# Fitting a nanobody to a GRAM domain-containing protein

How do you grip a surface where oily and polar groups sit side by side? On this GRAM domain-containing protein from Aliicoccus persicus, leucines and a tyrosine lie among glutamines, glutamates and a lysine. A binder has to cover the greasy parts while offering hydrogen bonds to the polar groups it takes out of water.

The target sequence: MDLTQYGKPLHRGSANVWKRGEPVRGKLYLLEQALIHQQEGHHLRSDTFIIELKDVESVSFKNFLGFIPNGLLIKTMDGEAHSLVVNRRKNWKEKIDTQRQTLKQL

The starting nanobody: QVQLVESGGGLVQAGDSLRLSCAASGRTDSVIKLGWFRQAPGKERERVASIVTVFGSTDYADSVKGRFTISRDNAKRTLYLQMNTLKPEDTAVYYCAALASDTTIYWGQGTQVTVSS

This is the structural model for those sequences.
Amino acid sequence: MDLTQYGKPLHRGSANVWKRGEPVRGKLYLLEQALIHQQEGHHLRSDTFIIELKDVESVSFKNFLGFIPNGLLIKTMDGEAHSLVVNRRKNWKEKIDTQRQTLKQL
Amino acid sequence: QVQLVESGGGLVQAGDSLRLSCAASGRTDSVIKLGWFRQAPGKERERVASIVTVFGSTDYADSVKGRFTISRDNAKRTLYLQMNTLKPEDTAVYYCAALASDTTIYWGQGTQVTVSS
């Protein structure tokens, strides 16, 4: 997938997305206007997950099993919620929220 | 540097339509969001409509939904605001704005729209 059509890449790293109780492995990309998760080993568009940053309502921490401190919960304004497992989740939240705030300036 | 110049304002009657234009020049490839704002006498400036550059997603103030349409022509580097079914409460100075990726906001000098009953 050519990510340059979505703007300048700002941050990337390995991430799991929880779907139907299972972690889906892949890469998470923060771009100027979007957050994109690209599933490993798949080339179909259905294996790519895109959130426009303007549609993000909140980014919060989620502890899996109540005590595993590696999760992010991303809520969107349409009522959907996405659970992610990332390294250095405080850094991810800070970077995502910075871009969200930039877009809200206008 | 981005320069913005609005045009198309004027005096119209309630129910009329008007189209505003905003010509952009300079380093416009760095712009990530564009918008129209308005300020009536004695009121704070308010957002009317906005459009993001990559996805083209739009947003509107509740007071103009269904009446106003924001659009852009990338080849002409021009942002438009189509204003239909104008009301006296739409009377304001209308400003074009651009948000650059470095977080700078550029403003035009504004164009007056006056809607008489």
């Amino acid at each position: 997938m050519d990510l340059t059509q979505y703007g300048k890449p700002l941050h990337r790293g390995s991430a799991n997305v929880w779907k139907r109780g299972e972690p889906v492995r892949g890469k998470l990309y923060l771009l100027e206007q979007a957050l994109i998760h690209q599933q490993e080993g798949h080339h179909l568009r259905s294996d790519t997950f895109i959130i426009e940053l303007k549609d993000v309502e909140s980014v919060s921490f989620k502890n899996f099993l109540g005590f595993i401190p590696n999760g992010l919960l991303i809520k969107t304004m349409d009522g959907e919620a996405h659970s992610l497992v990332v390294n250095r989740r405080k850094n991810w939240k800070e970077k995502i929220d910075t871009q969200r705030q930039t877009l809200k300036q206008l | 540097q981005v320069q913005l110049v609005e045009s198309g304002g004027g005096l119209v009657q309630a129910g009329d339509s008007l189209r505003l234009s905003c010509a952009a020049s300079g380093r416009t490839d760095s712009v990530i969001k564009l918008g129209w704002f308005r300020q009536a006498p004695g009121k704070e400036r308010e957002r009317v409509a906005s459009i993001v550059t990559v996805f083209g997603s739009t947003d509107y103030a509740d007071s103009v939904k269904g009446r106003f349409t924001i659009s852009r022509d990338n080849a002409k580097r021009t942002l438009y605001l189509q204003m239909n079914t104008l009301k006296p409460e739409d009377t304001a100075v209308y400003y074009c704005a651009a948000l650059a990726s470095d977080t700078t906001i550029y403003w035009g000098q504004g164009t007056q729209v006056t809607v008489s009953s």

Every structure here is computed, and every gain, loss or lack of change is an estimate rather than a measurement. Numbering runs sequentially along each chain, without an antibody scheme. Edits are always in the binder, and each trial is compared with the template, the best design so far.

1. V54T changes a CDR2 valine lying against the target's Y6 and Q33, and I105F a CDR3 isoleucine against the target's Q105 and L106. The predicted outcome is a large loss of binding. No reliable pose emerges, so the added hydroxyl and the bulkier ring cannot be judged separately.

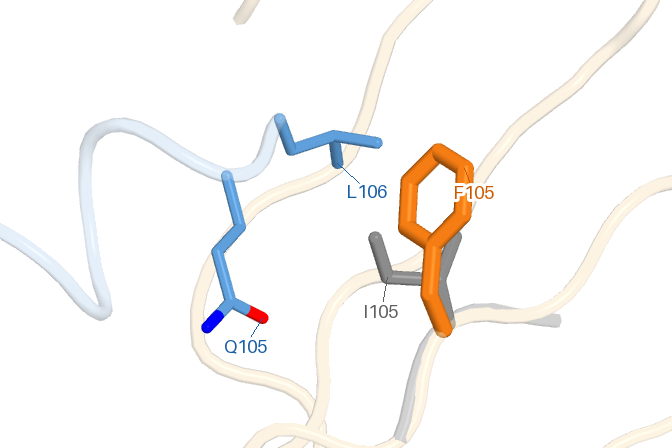
I105F near target Q105 and L106, overlaid on the earlier pose, with the old side chain gray, the new one orange and target residues blue. The close-ups each come from a single predicted structure, whose polar contacts are dashed; only those that persist from model to model count as bonds in the text.

2. V54I lengthens that same valine, beside the target's Y6 and Q33, by one carbon. With it applied, predicted binding is enhanced. Isoleucine keeps both contacts and adds a backbone hydrogen bond to Q33, perhaps because a fuller side chain seats the loop better. V54I enters the template.

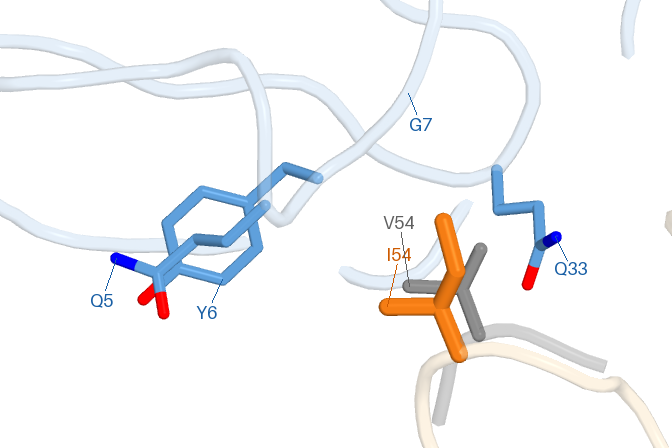
V54I with target Q5, Y6, G7 and Q33.

3. I32M alters a CDR1 residue touching the target's E32, Q33 and L103, while V52Y alters a CDR2 residue touching the target's K54. The pair is expected to strengthen the complex. M32 stops packing against Q33 but keeps its backbone bond there, and Y52 reaches both K54 and L103. The binder's R47 also gains hydrogen bonds to the backbone of target K104 and L106. Longer side chains may span the gap better, though neither edit is isolated. Both are carried forward.

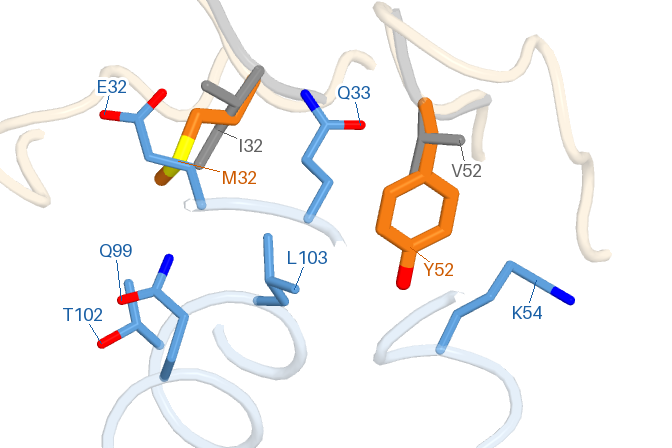
I32M and V52Y with target E32, Q33, K54, Q99, T102 and L103.

4. M32I restores isoleucine beside the target's E32 and L103, and Y52D replaces the ring lying on the target's K54 and L103. Once they are made, the modelled interaction is badly undermined, with no dependable pose. Isoleucine served in earlier templates, so suspicion falls on aspartate, which offers little packing surface and puts a charge near a leucine.

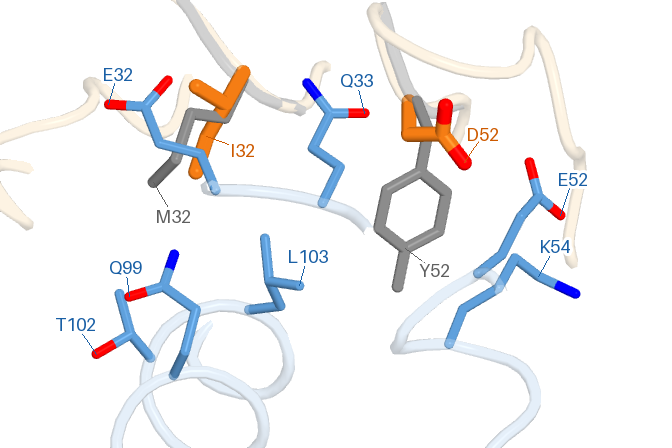
M32I and Y52D overlaid on the earlier pose, with target E32, Q33, E52, K54, Q99, T102 and L103.

5. T53E changes a CDR2 threonine hydrogen-bonded to the target's Q33. F55I removes a ring nestled among the target's Y6, Q33, A34, I50 and E52, and T103L changes a CDR3 contact with the target's T102. Together they are expected to lower affinity sharply. The binder cannot be placed with confidence, and any of the three could be responsible.

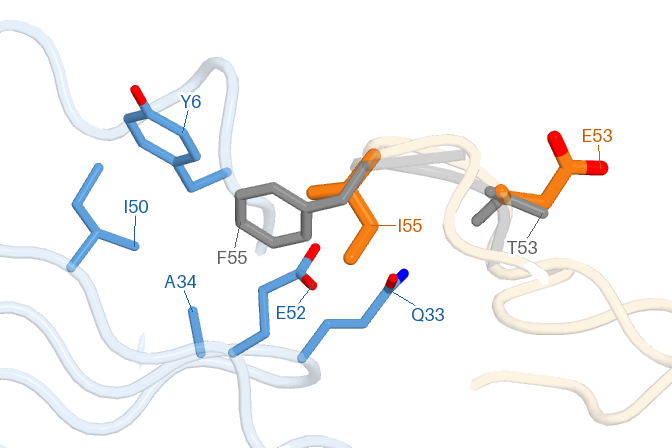
F55I and T53E overlaid on the earlier pose, with target Y6, Q33, A34, I50 and E52.

6. T53G strips away the side chain that bonds to the target's Q33. The computed result is a large loss of binding, and no convincing pose remains. Glycine both removes the hydroxyl and loosens the backbone, either of which could unsettle CDR2.

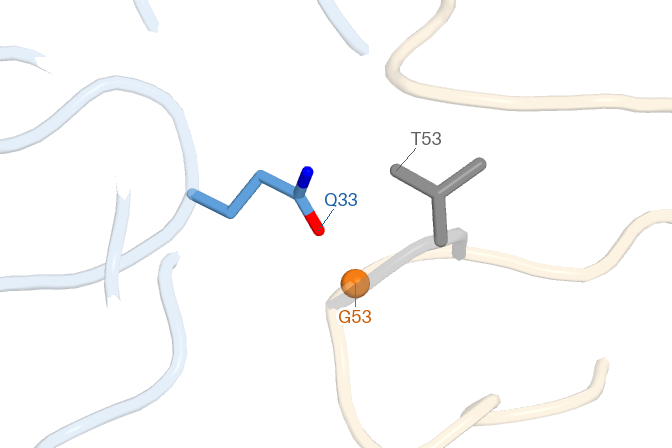
T53G overlaid on the earlier pose, with target Q33.

7. S50R enlarges a serine that only grazes the target's L106. Y52H changes the ring on the target's K54 and L103, and I105L reshapes a contact with the target's Q105 and L106. With these applied, binding is presumably much reduced. The pose is too uncertain to read, so crowding by arginine is only one possible cause.

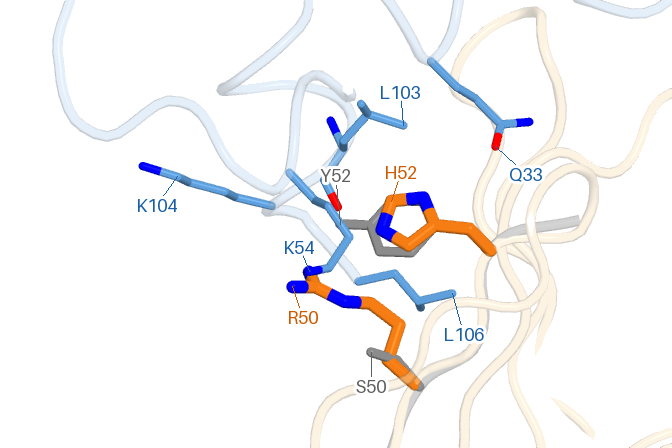
Y52H and S50R overlaid on the earlier pose, with target Q33, K54, L103, K104 and L106.

8. I54N and F55L change the neighbors covering the target's Y6 and Q33, the phenylalanine also reaching A34, I50 and E52. S101T changes a CDR3 serine bonded to the target's E32. The set is expected to weaken the complex greatly. N54 touches only the target's Q5, L55 only Q5, Y6 and Q33, and T101 meets E32 without a hydrogen bond. The binder's M32 and R47 lose their bonds too, suggesting that the whole nanobody shifts.

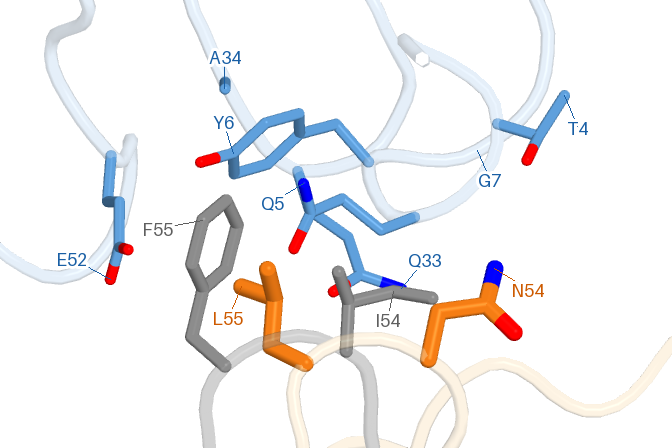
F55L and I54N with target T4, Q5, Y6, G7, Q33, A34 and E52.

9. M32Y puts a ring where methionine meets the target's E32 and L103, and A97L enlarges a CDR3 alanine against the target's L106. Once both are in, the predicted interaction is severely undermined, and no credible pose is found. One or both positions may lack room for the added bulk.

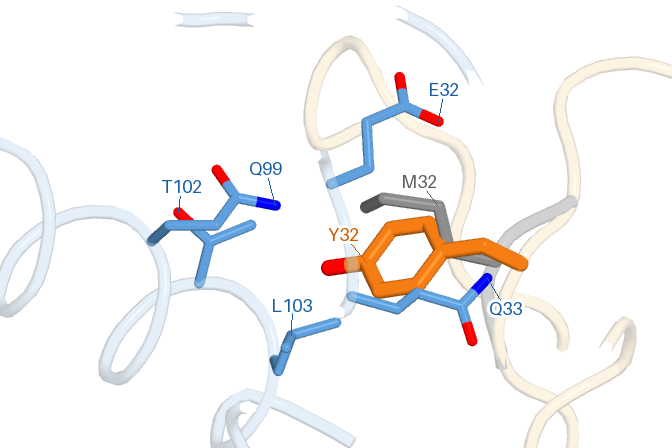
M32Y overlaid on the earlier pose, with target E32, Q33, Q99, T102 and L103.

10. I54N, now alone, replaces the isoleucine that packs against the target's Y6 and Q33 and bonds to Q33 through its backbone. It is expected to lower affinity steeply. Asparagine still touches both residues, but the Q33 bond gives way to one with the backbone of target Q5. A small amide probably covers Y6 less well and draws the loop toward a different partner.

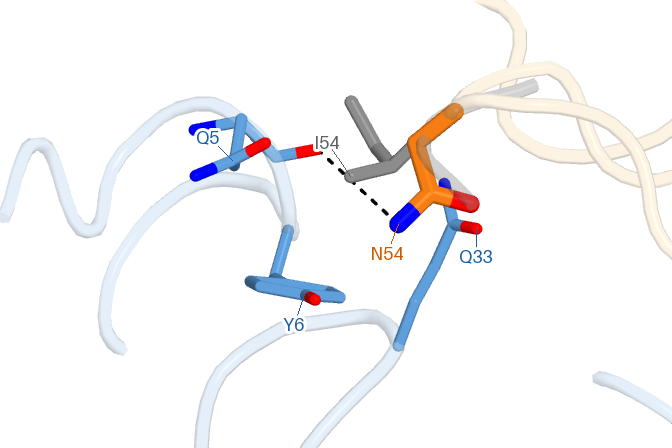
I54N with target Q5, Y6 and Q33.

11. T53I keeps the branched shape of the threonine bonded to the target's Q33 but removes its hydroxyl. The predicted outcome is a heavy loss of binding. I53 hardly reaches Q33, and the neighboring I54 loses its bond there while picking up target Q5. The binder's R47 also releases target K104. Taken with the glycine result, this suggests that the hydroxyl holds the loop in register.

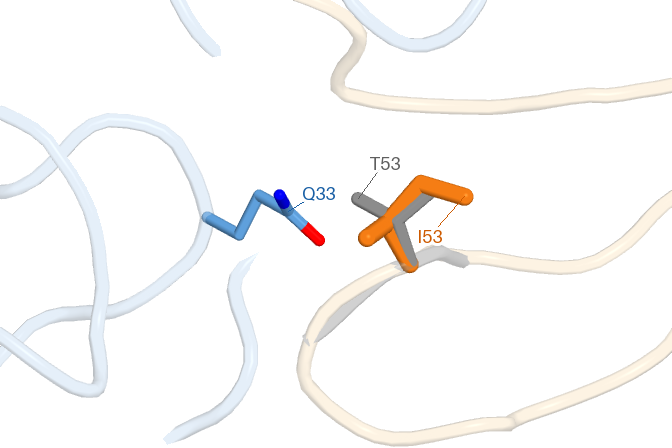
T53I with target Q33.

12. I54H changes the contact with the target's Y6 and Q33. S57Y replaces a CDR2 serine that bonds to the target's E52 and touches its K54, and T103R replaces the threonine on the target's T102. With all three, modelled binding is greatly reduced. Y57 keeps the E52 bond, and R103 bonds to target Q99 and T102. However, H54 leaves Y6 for Q5 and G7 and no longer bonds to Q33, while the binder's K33 and R47 lose bonds to the target's tail. The new contacts seem to come at the cost of the original fit.

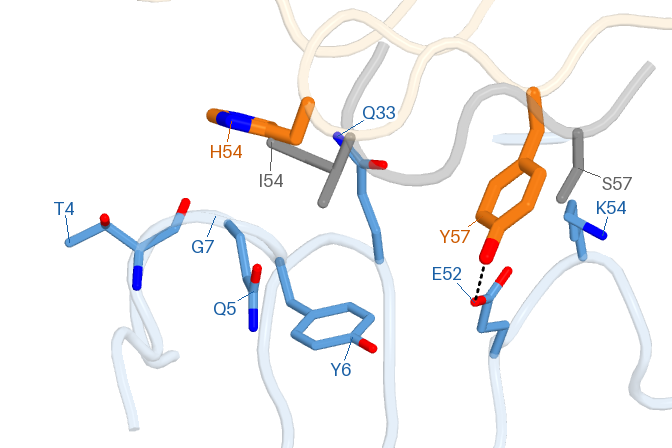
I54H and S57Y with target T4, Q5, Y6, G7, Q33, E52 and K54.

13. I54H, at the target's Y6 and Q33, now comes with S50N and D59Y, whose original residues merely brush the target's L106 and K54, respectively. This combination is expected to strengthen the complex. H54 keeps isoleucine's contacts and adds a side-chain hydrogen bond to Q33, while N50 and Y59 make no lasting contact. The binder's T53 gains a backbone bond to Q33 and its W107 reaches L106, though its R47, Y52 and L99 let go of target K104, L103 and T102, respectively. Histidine plausibly helps by both packing and bonding, but it is never tested alone. All three edits join the template.

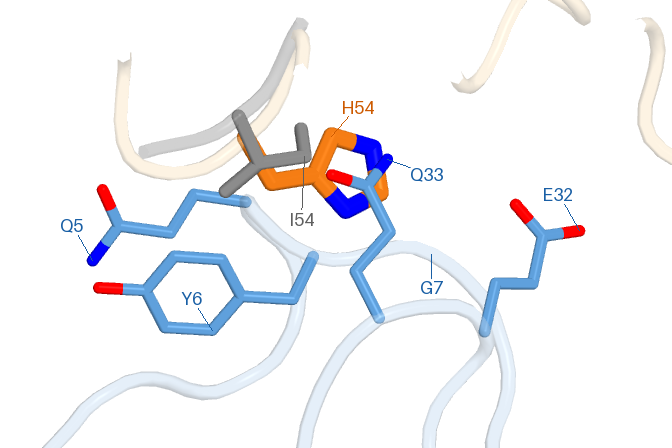
I54H with target Q5, Y6, G7, E32 and Q33.

14. M32I, Y52I and H54I place isoleucine where methionine touches the target's E32, Q33 and L103, tyrosine touches its K54, and histidine holds its Y6 and Q33. Once they are made, the computed interaction is strongly undermined. I32 loses E32 and its backbone bond to Q33, I52 trades K54 for Q33, and I54 cannot make histidine's side-chain bond. The binder's T53 loses its backbone bond as well. The thinner network around Q33 may explain the drop.

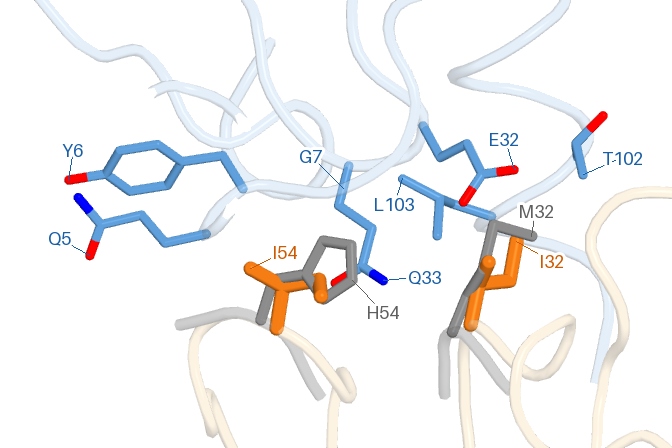
M32I and H54I with target Q5, Y6, G7, E32, Q33, T102 and L103.

15. T53Y replaces the threonine now doubly bonded to the target's Q33, and S101D the serine bonded to the target's E32. They are expected to lower affinity drastically, and no trustworthy pose results. Tyrosine probably holds its hydroxyl too far out, and aspartate could repel E32.

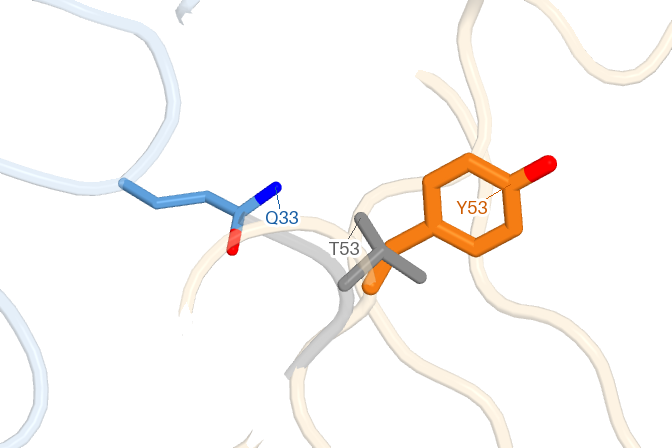
T53Y overlaid on the earlier pose, with target Q33.

16. M32N shortens the contact with the target's E32, Q33 and L103. K33I removes a CDR1 lysine bonded to the backbone of target L103 and L106, and S57W replaces the serine beside the target's E52 and K54. The predicted outcome is a major loss of binding, with no settled pose. Isoleucine cannot supply lysine's bonds, but the other edits may matter as much.

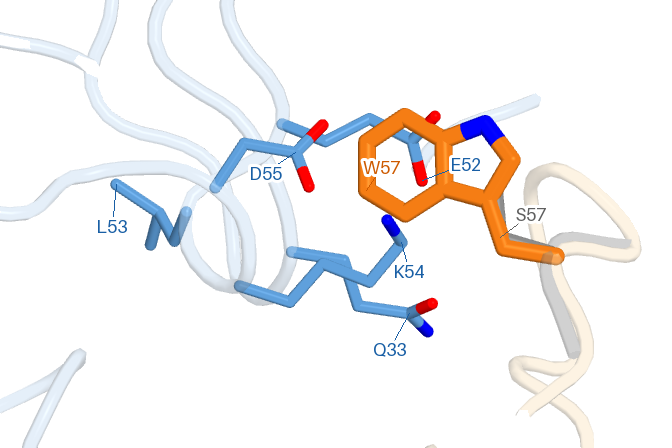
S57W overlaid on the earlier pose, with target Q33, E52, L53, K54 and D55.

17. F55L removes the ring among the target's Y6, Q33, A34, I50 and E52. S57D changes the serine bonded to E52, and A98D a CDR3 alanine just within reach of the target's L106. With these applied, binding is presumably far weaker. The pose is unresolved, though lost ring packing and acids placed near a glutamate and a leucine are all plausible causes.

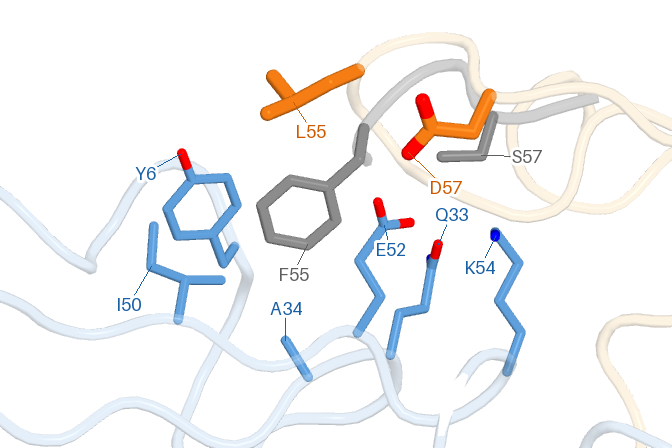
F55L and S57D overlaid on the earlier pose, with target Y6, Q33, A34, I50, E52 and K54.

The best design comes from trial 13 and differs from the start by I32M, S50N, V52Y, V54H and D59Y. It is predicted to bind far better than the starting nanobody, with a confidently modelled interface.

Its sequence: QVQLVESGGGLVQAGDSLRLSCAASGRTDSVMKLGWFRQAPGKERERVANIYTHFGSTYYADSVKGRFTISRDNAKRTLYLQMNTLKPEDTAVYYCAALASDTTIYWGQGTQVTVSS

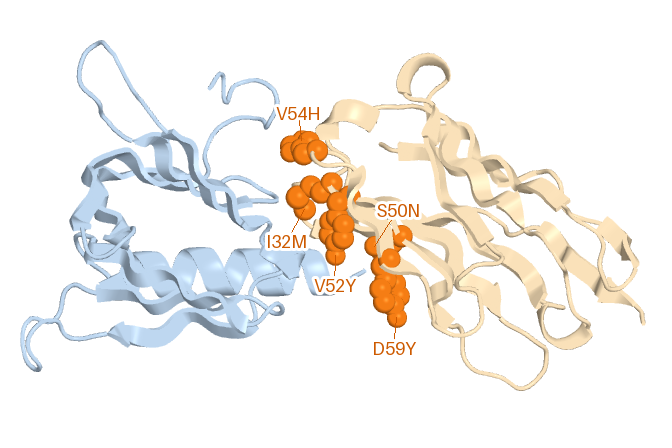
The whole final complex, with the target pale blue, the binder pale orange and the side chains that differ from the start as orange spheres.

The predictions favor a binder that surrounds the target's Q33 with hydrogen bonds. Threonine at binder position 53 has the clearest support, since both single replacements fare badly. Position 54 needs to cover the target's Y6 while its backbone bonds to Q33, as isoleucine does and histidine can in the right company. Evidence from combined edits also favors phenylalanine at 55, flexible methionine at 32, tyrosine at 52, and small serines at 57 and 101 facing the target's E52 and E32.

The other anchor is the target's tail around L103 and L106. Here the models favor the binder's K33 and R47 bonding to the backbone, with its F37, A97, L99, I105 and W107 enclosing L106.

They argue against asparagine at 54, against added acids near the target's glutamates and leucines, and, more tentatively, against extra bulk at 57 or 97. Every posed variant that picks up the target's Q5 fares worse, so a new contact seems to be a poor trade if it loosens the hold on Q33.